User: The target is a DUF4783 domain-containing protein from Bacteroidota.

Target sequence: MHLIFSLMTAIALSIGVGEIPYAAIERGFETNNPSEIVKYGKEKILINVLGKEGAYSQSQAGLILKDFFTKNPGSKFDFYFKGKESSDGSFAIGNYASRGQEFRVTVHFKKLGSDYKIESLTIENS

Starting minibinder: QNRIKKIVERLLERLEELLEEVKDADGEEKEVIEQMASQFLEITEYIVEKADGDDDKDDDDDAELIQKLLQDAYRIIRRLIQIIRRRRRLAA

Structure prediction before any mutation:
């Protein structure tokens, strides 16, 4: 199985090549941590959280997410659909559970150079 | 499996009809419409792929996922219809 070790080594050497940070965003939702989510955003992030819509700085978007998590605490989130990566970016759809209520979360990523950044984040009732 | 593919075919036909009605969109509206169409196509391609007899483990989980994704596709159709209705009101 030497090929498997070589592939893992190549993957480790390419850590600096941008990948979509699915796991980090999932952890941010699972731990109700706005900072872990918005740090992957563009300078301005298009937000729509339960109808609160606008283009916000990372700091402002973090406050909106903090308010959402305060009102809807939870620990379960998974991206159930991940779009294909392309030169235009990608998108993903996840489910966030809070006290028996479920929310659909849609994230659009824009490719900026070698990195993917969150361009928009939408949270709506399922 | 054939039932799901037929549903997707009808949805794709509906998408094509709706996109024709907004083919003259420009600016930010055009960008939104193109993003919605792209998302719709990716979602429906995945639905068909799952329906094509990827019969390993958890057929019930696949059915739940397919149903959820069909709802997501229907949401895109509804949003396009709202765009068309708004455009018709402004043109009147």
């Amino acid at each position: 199985m030497h090929l498997i070790f070589s592939l893992m080594t190549a993957i480790a050497l390419s850590i600096g090549v941008g990948e979509i940070p699915y796991a980090a965003i999932e952890r941010g939702f699972e731990t109700n941590n706005p900072s872990e989510i918005v740090k992957y955003g563009k300078e301005k992030i298009l937000i729509n959280v339960l109808g609160k819509e606008g283009a916000y700085s990372q700091s402002q978007a973090g406050l909106i997410l903090k308010d959402f998590f305060t009102k809807n605490p939870g620990s379960k989130f998974d991206f159930y659909f991940k779009g294909k990566e392309s030169s235009d970016g990608s998108f993903a759809i996840g489910n966030y559970a809070s006290r028996g209520q479920e929310f659909r979360v849609t994230v659009h990523f824009k490719k900026l150079g070698s990195d993917y950044k969150i361009e928009s984040l939408t949270i709506e009732n399922s | 499996q054939n039932r799901i593919k037929k549903i997707v075919e009808r949805l794709l036909e509906r998408l094509e009809e709706l996109l024709e009605e907004v083919k003259d969109a420009d600016g930010e509206e055009k960008e939104v419409i193109e993003q919605m169409a792209s998302q719709f196509l990716e979602i429906t391609e995945y639905i068909v792929e799952k329906a094509d007899g990827d019969d390993d483990k958890d057929d019930d989980d696949d059915a739940e996922l397919i149903q959820k994704l069909l709802q997501d596709a229907y949401r895109i159709i509804r949003r396009l219809i709202q765009i068309i209705r708004r455009r018709r009101r402004l043109a009147a």

Expert: Every structure and binding outcome here is a computed prediction, not a measurement.

User: How would methionine in place of the binder's Gln39, glutamine in place of Glu42 and tryptophan in place of Arg75 change engagement with the target?

Expert: They strengthen predicted engagement, and this candidate becomes the incumbent. On helix 2, Met39 gives up a hydrogen bond to the target's His108 but lies across Phe91, Thr106 and His108. Gln42 keeps its hydrogen bond to the target's Lys84 backbone and adds contact with Phe81. On helix 3, Arg75 faced the target's positive Arg104, whereas Trp75 rests against it and hydrogen-bonds to Glu124. Less repulsion and better packing may both help, though no edit is isolated.

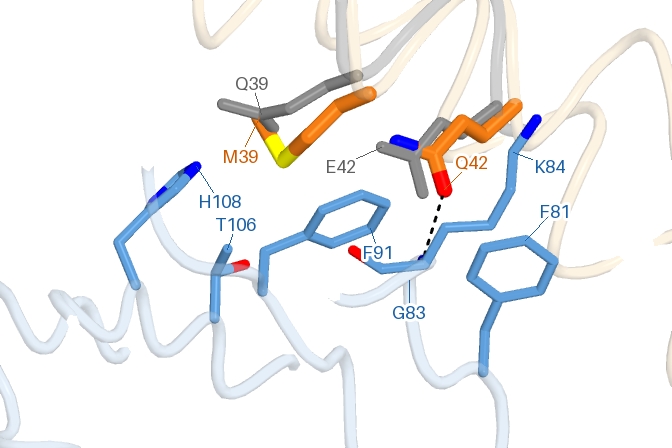
Glutamine in place of Glu42 and methionine in place of Gln39, with old side chains gray, new ones orange, and target residues including Lys84, Phe91 and His108 blue. In every panel, a dashed line is a polar contact in that particular model; the description keeps to bonds found in a majority of the models.

User: Hypothetically, would lysine in place of Glu31, glutamate in place of Ile43 and isoleucine in place of Leu65 make binding worse or better?

Expert: Far worse, by prediction, with no reliable placement of the binder. In the incumbent, Glu31 pairs with the target's Lys110, Ile43 touches Phe81, and Leu65 touches Tyr80. Putting a charge against the greasy Phe81 ring is a plausible cost, as is facing one lysine with another.

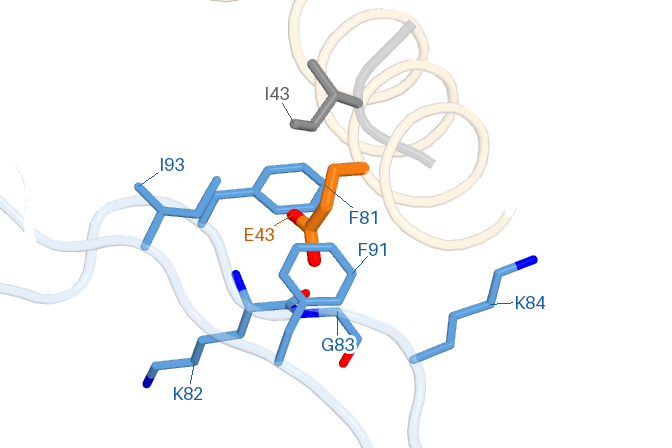
Glutamate in place of Ile43, overlaid on the incumbent's pose near the target's Phe81 and Phe91.

User: Give a verdict on isoleucine in place of Met39 and glutamate in place of Asp72: tighter, looser, or same binding?

Expert: Looser, as modelled. The shorter, branched Ile39 no longer reaches the target's Thr106. Glu72, on helix 3, keeps the salt bridge to the target's Arg104 but loses the hydrogen bond to Tyr80. Side-chain length may matter at either position.

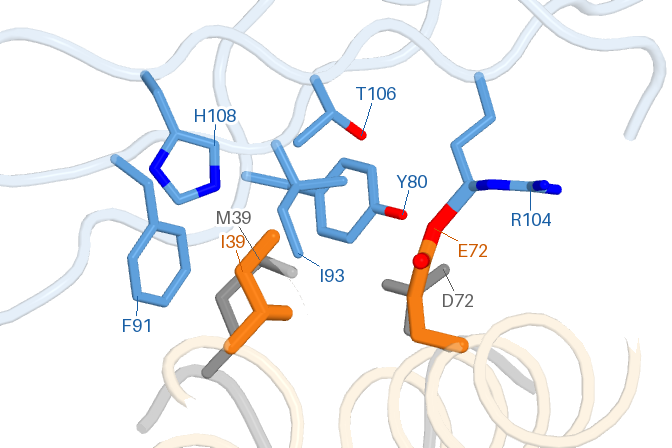
Isoleucine in place of Met39 and glutamate in place of Asp72, with the target's Tyr80, Phe91, Arg104 and Thr106.

User: Is a candidate with serine in place of Gln42 and glycine in place of Leu69 likely to gain or lose affinity?

Expert: It is predicted to lose a great deal. Ser42 still touches the target's Phe81 and Phe91 but loses the Lys84 backbone bond. Gly69 has no side chain to cover the target's Tyr80 and Phe81 as leucine did, and glycine may also destabilize helix 3.

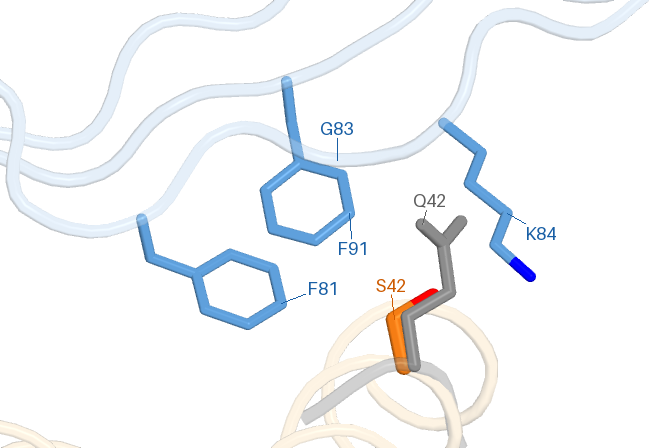
Serine in place of Gln42, near the target's Phe81, Lys84 and Phe91.

User: Say what tyrosine in place of Met39, methionine in place of Ile43 and leucine in place of Asp72 do to the interaction.

Expert: They loosen the predicted interaction sharply, leaving no dependable docking. Leucine cannot make Asp72's polar bonds to the target's Tyr80 and Arg104. A rigid tyrosine may fit poorly where Met39 lay against the target's Phe91 and His108, and Met43's effect beside Phe81 is unknown.

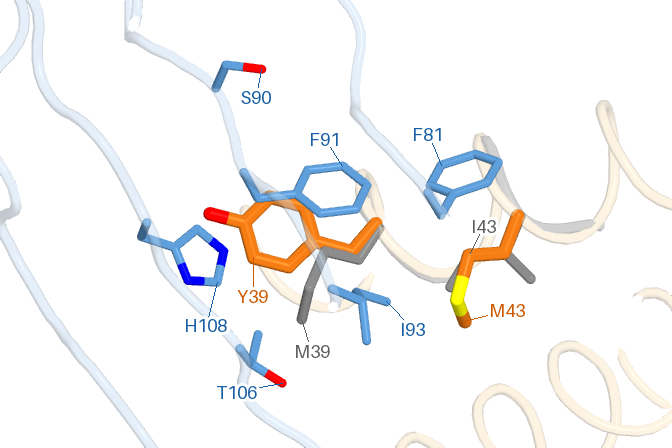
Tyrosine in place of Met39 and methionine in place of Ile43, overlaid on the incumbent's pose by the target's Phe81, Phe91 and His108.

User: How would lysine in place of Gln35, glutamine in place of Leu69 and glycine in place of Asp72 change engagement?

Expert: They greatly weaken predicted engagement, and the binder's position becomes uncertain. Gln35, on helix 2, touched the target's His108 and hydrogen-bonded to Glu119. The other edits remove both a hydrophobic partner for the target's Tyr80 and Phe81 and the acid facing Arg104, probably depriving helix 3 of its grip.

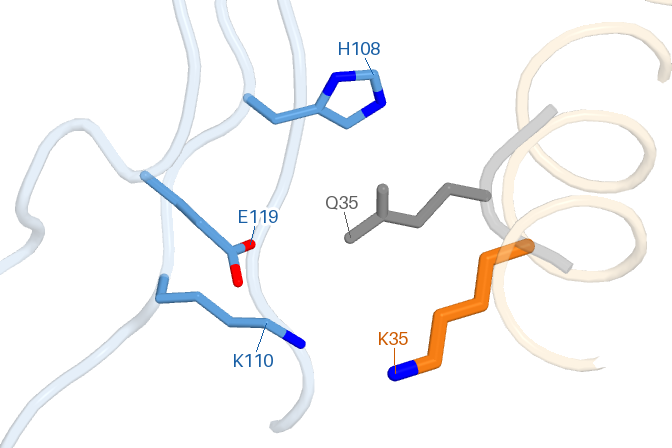
Lysine in place of Gln35, overlaid on the incumbent's pose near the target's His108, Lys110 and Glu119.

User: Would methionine in place of Gln35 and glutamate in place of Asp60 make binding worse or better?

Expert: Neither, according to the prediction, so the incumbent stays. Met35 still leans on the target's His108, and position 60 makes no lasting contact either way. The hydrogen bond to the target's Glu119 and the binder's salt bridge to Lys110 both disappear, suggesting they are dispensable.

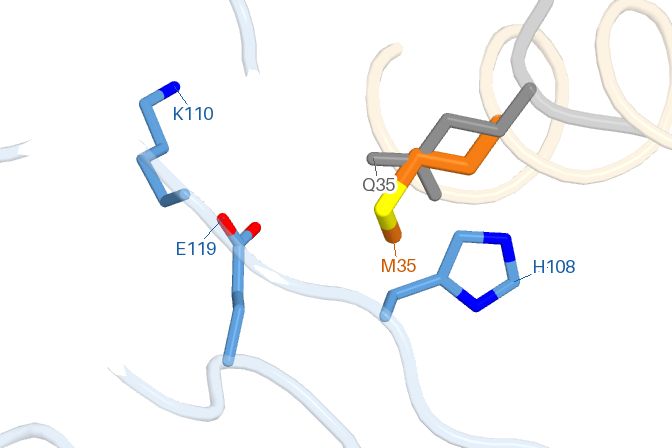
Methionine in place of Gln35, beside the target's His108, Lys110 and Glu119.

User: What is the verdict on leucine in place of Gln35 and phenylalanine in place of Met39: tighter, looser, or the same?

Expert: Much looser in the prediction, and the binder shifts. Phe39 leaves the target's Thr106 and His108 for Phe81, Gly83 and Ile93, while Leu35 spreads onto Gly89, Ser90 and Phe91. The binder's Glu31 and Glu34 end up near the target's similarly charged Asp88. An aromatic ring at 39 may be too bulky for the original arrangement.

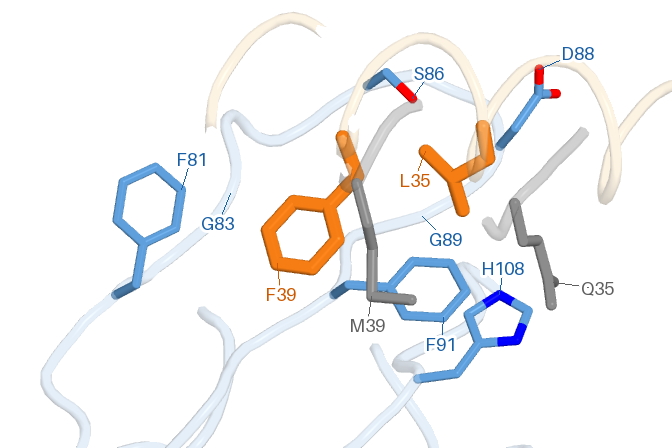
Phenylalanine in place of Met39 and leucine in place of Gln35, with the target's Phe81, Asp88, Phe91 and His108.

User: Would isoleucine in place of Gln42, glutamate in place of Lys68 and asparagine in place of Leu69 gain or lose affinity?

Expert: A large loss is expected, and no credible complex emerges. Isoleucine's side chain cannot hydrogen-bond to the target's Lys84 backbone. Lys68 and Leu69 both lay against the target's Tyr80, and their shorter or more polar replacements probably suit that ring poorly.

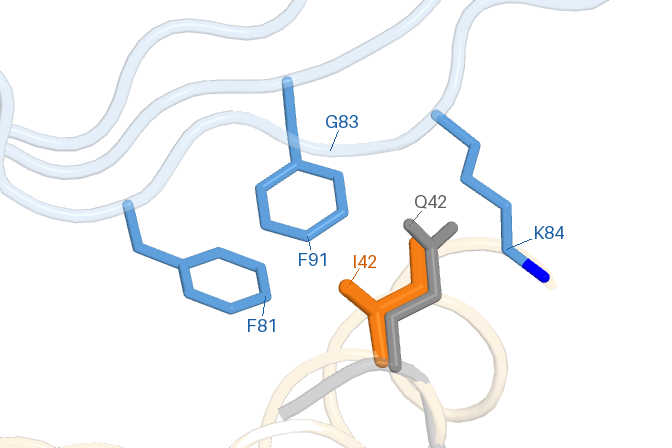
Isoleucine in place of Gln42, overlaid on the incumbent's pose near the target's Phe81, Lys84 and Phe91.

User: What do methionine in place of Gln35, leucine in place of Asp62 and arginine in place of Lys68 do to the interaction?

Expert: Nothing notable; the predicted interaction holds and the incumbent stands. Met35 again keeps contact with the target's His108, and position 62 stays off the interface. Arg68, long and positive like lysine, remains on the target's Tyr80 and also reaches Asn95, without evident benefit.

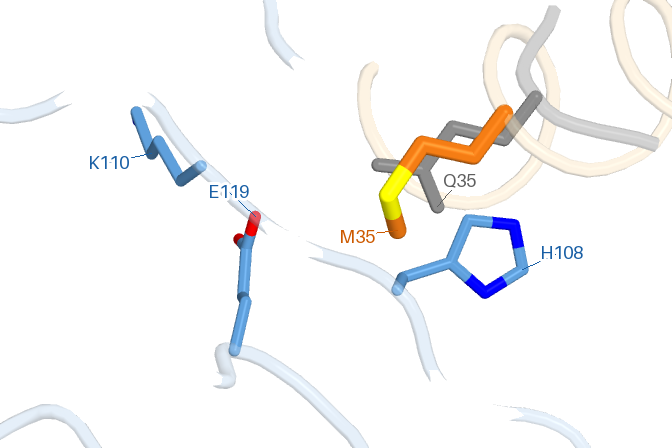
Methionine in place of Gln35, near the target's His108 and Glu119.

User: How would lysine in place of both Glu45 and Tyr46, with glutamate in place of Gln71, change engagement?

Expert: They weaken predicted engagement. On helix 2, Glu45 grazed the target's Lys84, and Lys45 now brings a like charge close to it. Lys46 still meets the target's Phe81, but without an aromatic ring. Position 71 only brushes the target's Arg104 either way, so the lysines are likelier causes.

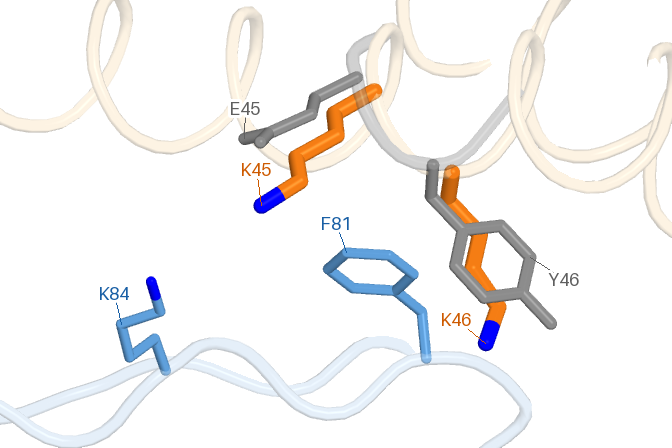
Lysines in place of Glu45 and Tyr46, by the target's Phe81 and Lys84.

User: Would phenylalanine in place of Leu65 and lysine in place of Arg79 make binding worse or better?

Expert: Better, as computed, and this candidate becomes the incumbent. Both sit on helix 3. Phe65 takes over leucine's contact with the target's Tyr80. Lys79 forms a salt bridge with the target's Glu124, where Arg79 had no stable contact in the previous incumbent. Either could contribute.

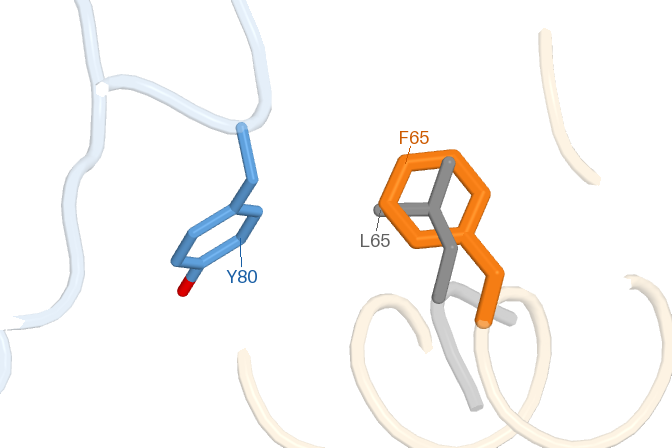
Phenylalanine in place of Leu65, against the target's Tyr80.

User: Give a verdict on arginine in place of both Lys68 and Tyr74: tighter, looser, or the same?

Expert: About the same predicted binding, so neither edit is kept. Arg68 lies on the target's Tyr80 as lysine did, and position 74 has no persistent contact before or after.

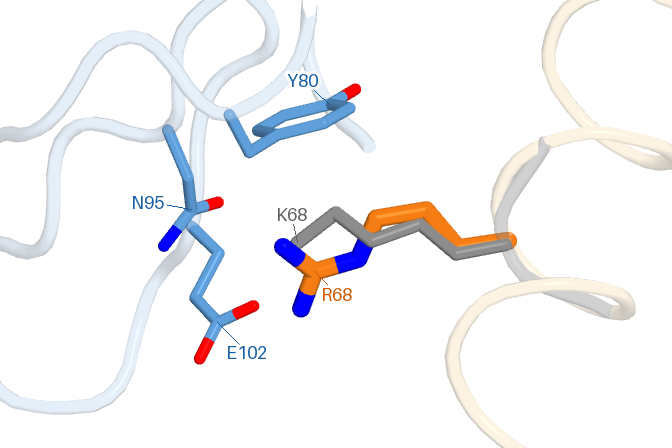
Arginine in place of Lys68, with the target's Tyr80, Asn95 and Glu102.

User: Are phenylalanine in place of Tyr46 and arginine in place of Lys68 likely to gain or lose affinity?

Expert: Likely neither; predicted affinity holds, as does the incumbent. Phe46 keeps the contact with the target's Phe81, suggesting tyrosine's hydroxyl is unnecessary. Arg68 again preserves the contact with the target's Tyr80.

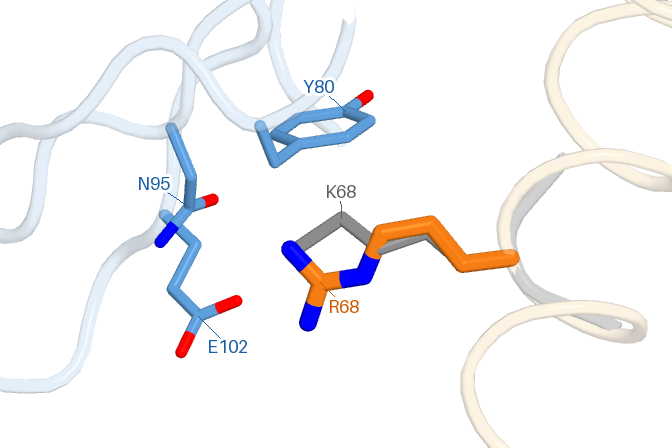
Arginine in place of Lys68, near the target's Tyr80 and Asn95.

User: Say what phenylalanine in place of Tyr46, leucine in place of Phe65 and leucine in place of Ala73 do to the interaction.

Expert: The modelled interaction barely changes, and the incumbent remains. Positions 46 and 65 still touch the target's Phe81 and Tyr80 respectively, while 73 stays clear. Restoring Leu65 with no apparent cost hints that Lys79 mattered more in the earlier gain, though the accompanying edits prevent certainty.

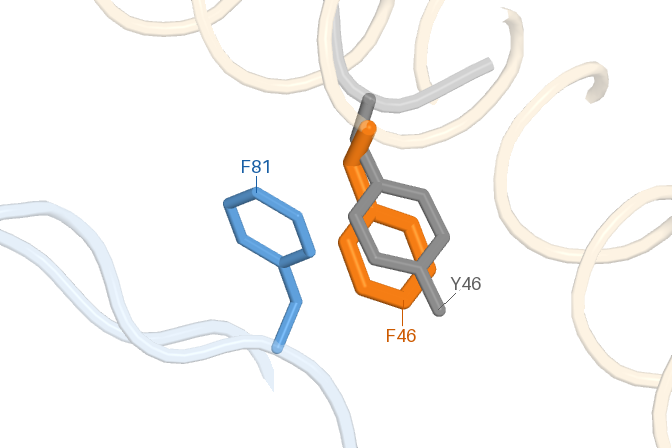
Phenylalanine in place of Tyr46, against the target's Phe81.

User: How would asparagine in place of Lys57, arginine in place of Lys68 and glutamine in place of Ala92 change engagement?

Expert: Predicted engagement is essentially unchanged, and none is carried forward. The binder's positions 57 and 92 lie in loops without steady contacts, and Arg68 once more substitutes for lysine on the target's Tyr80.

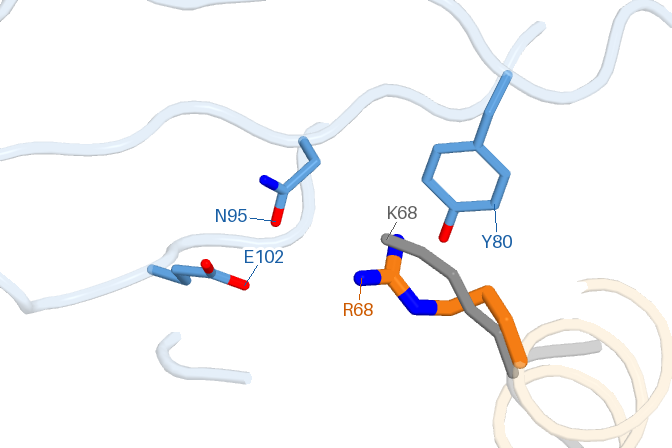
Arginine in place of Lys68, beside the target's Tyr80, Asn95 and Glu102.

User: Would aspartate in place of Glu31 and tyrosine in place of Phe65 make binding worse or better?

Expert: Neither, by prediction, so the incumbent stays. Asp31 withdraws from the target's similarly charged Glu119, and Tyr65 adds a hydrogen bond to the target's Tyr80 backbone while still touching that residue. Both look favorable, so the contacts do not explain the flat result.

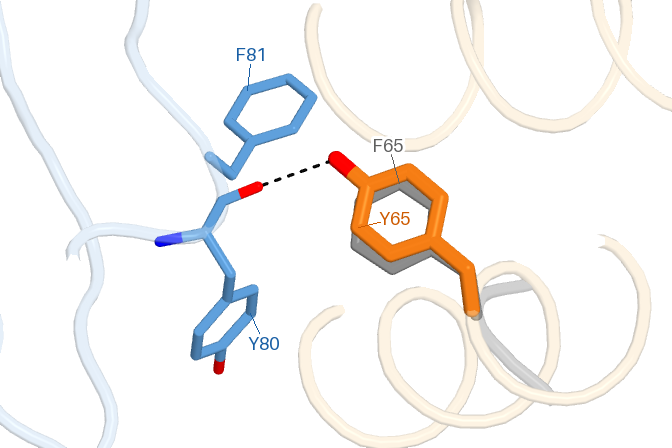
Tyrosine in place of Phe65, with the target's Tyr80 and Phe81.

User: What is the verdict on serine in place of Gln71 and glutamine in place of Asp72: tighter, looser, or the same?

Expert: Looser, as predicted. Both new residues hydrogen-bond to the target's Arg104, and Gln72 also bonds to Thr106. However, Asp72's salt bridge to Arg104 and hydrogen bond to Tyr80 are gone, and the binder's Leu69 and Trp75 lose some packing. Neutral hydrogen bonds seem a poor exchange here.

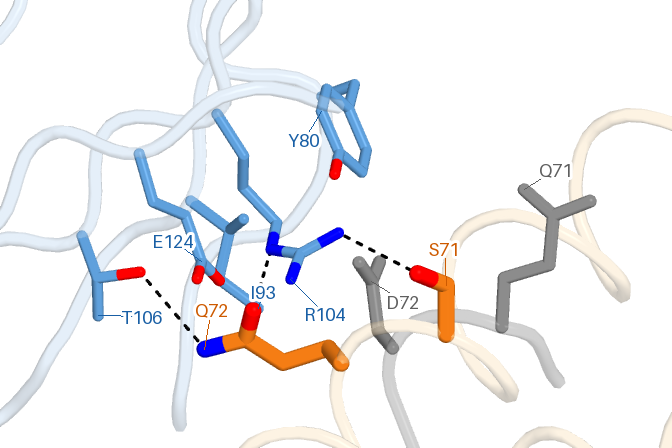
Serine in place of Gln71 and glutamine in place of Asp72, with the target's Tyr80, Arg104 and Thr106.

User: Are serine in place of Lys68 and glutamate in place of Asp72 likely to gain or lose affinity?

Expert: They are predicted to lose it heavily. Ser68 no longer reaches the target's Tyr80. Glu72 retains both polar bonds, to the target's Tyr80 and Arg104, but its packing moves from Tyr80 to Ile93 and Arg104. Uncovering Tyr80 may be the main cost, although Glu72 also appeared in an earlier weakened candidate.

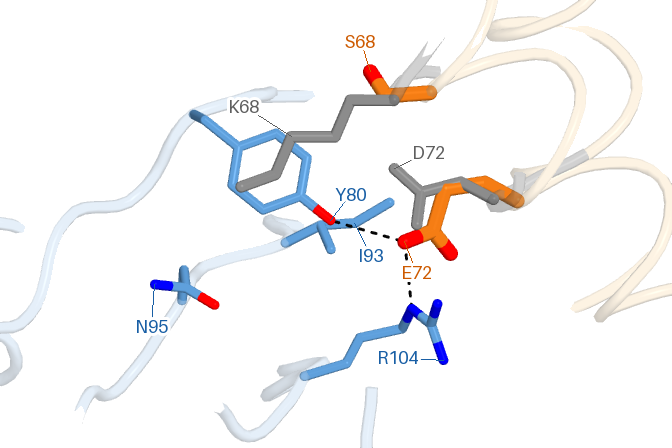
Serine in place of Lys68 and glutamate in place of Asp72, with the target's Tyr80, Ile93 and Arg104.

User: Which design comes out best, and what does this target want?

Expert: The incumbent, carrying Met39, Gln42, Phe65, Trp75 and Lys79, is predicted to bind better than the starting design, with a confidently modelled interface.

Final sequence: QNRIKKIVERLLERLEELLEEVKDADGEEKEVIEQMASMFLQITEYIVEKADGDDDKDDDDDAEFIQKLLQDAYWIIRKLIQIIRRRRRLAA

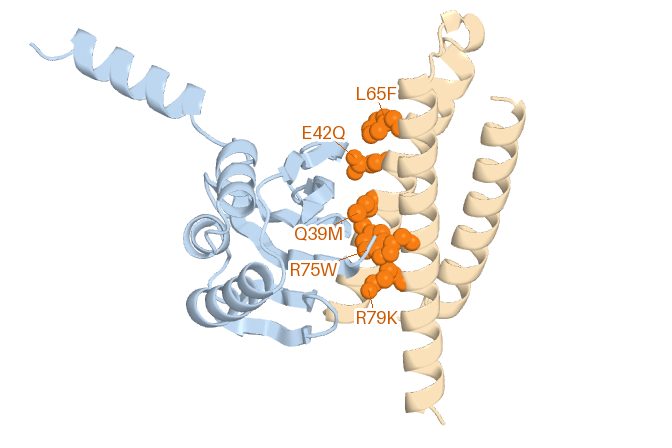
The final complex, with the target pale blue, the binder pale orange and side chains that differ from the start as orange spheres.

The predictions favor two helices covering the target's exposed strands, especially Tyr80, Phe81 and Phe91, though grouped edits make individual preferences tentative. On helix 2, they favor flexible methionine at 39, glutamine at 42 to reach the target's Lys84 backbone, hydrophobic isoleucine at 43, an acid at 45 and an aromatic ring at 46.

On helix 3, they favor leucine or an aromatic at 65, lysine or arginine at 68, and leucine at 69, all around the target's Tyr80. Aspartate at 72 pairs with the target's Arg104, and every candidate replacing it fares worse. Tryptophan at 75 and lysine at 79 engage the target's Glu124.

They disfavor aromatics at 39, charge at 43, lysine at 45 facing the target's Lys84, short or acidic side chains at 68, and glycine or polar ones at 69. Edits away from the interface bring no evident predicted gain.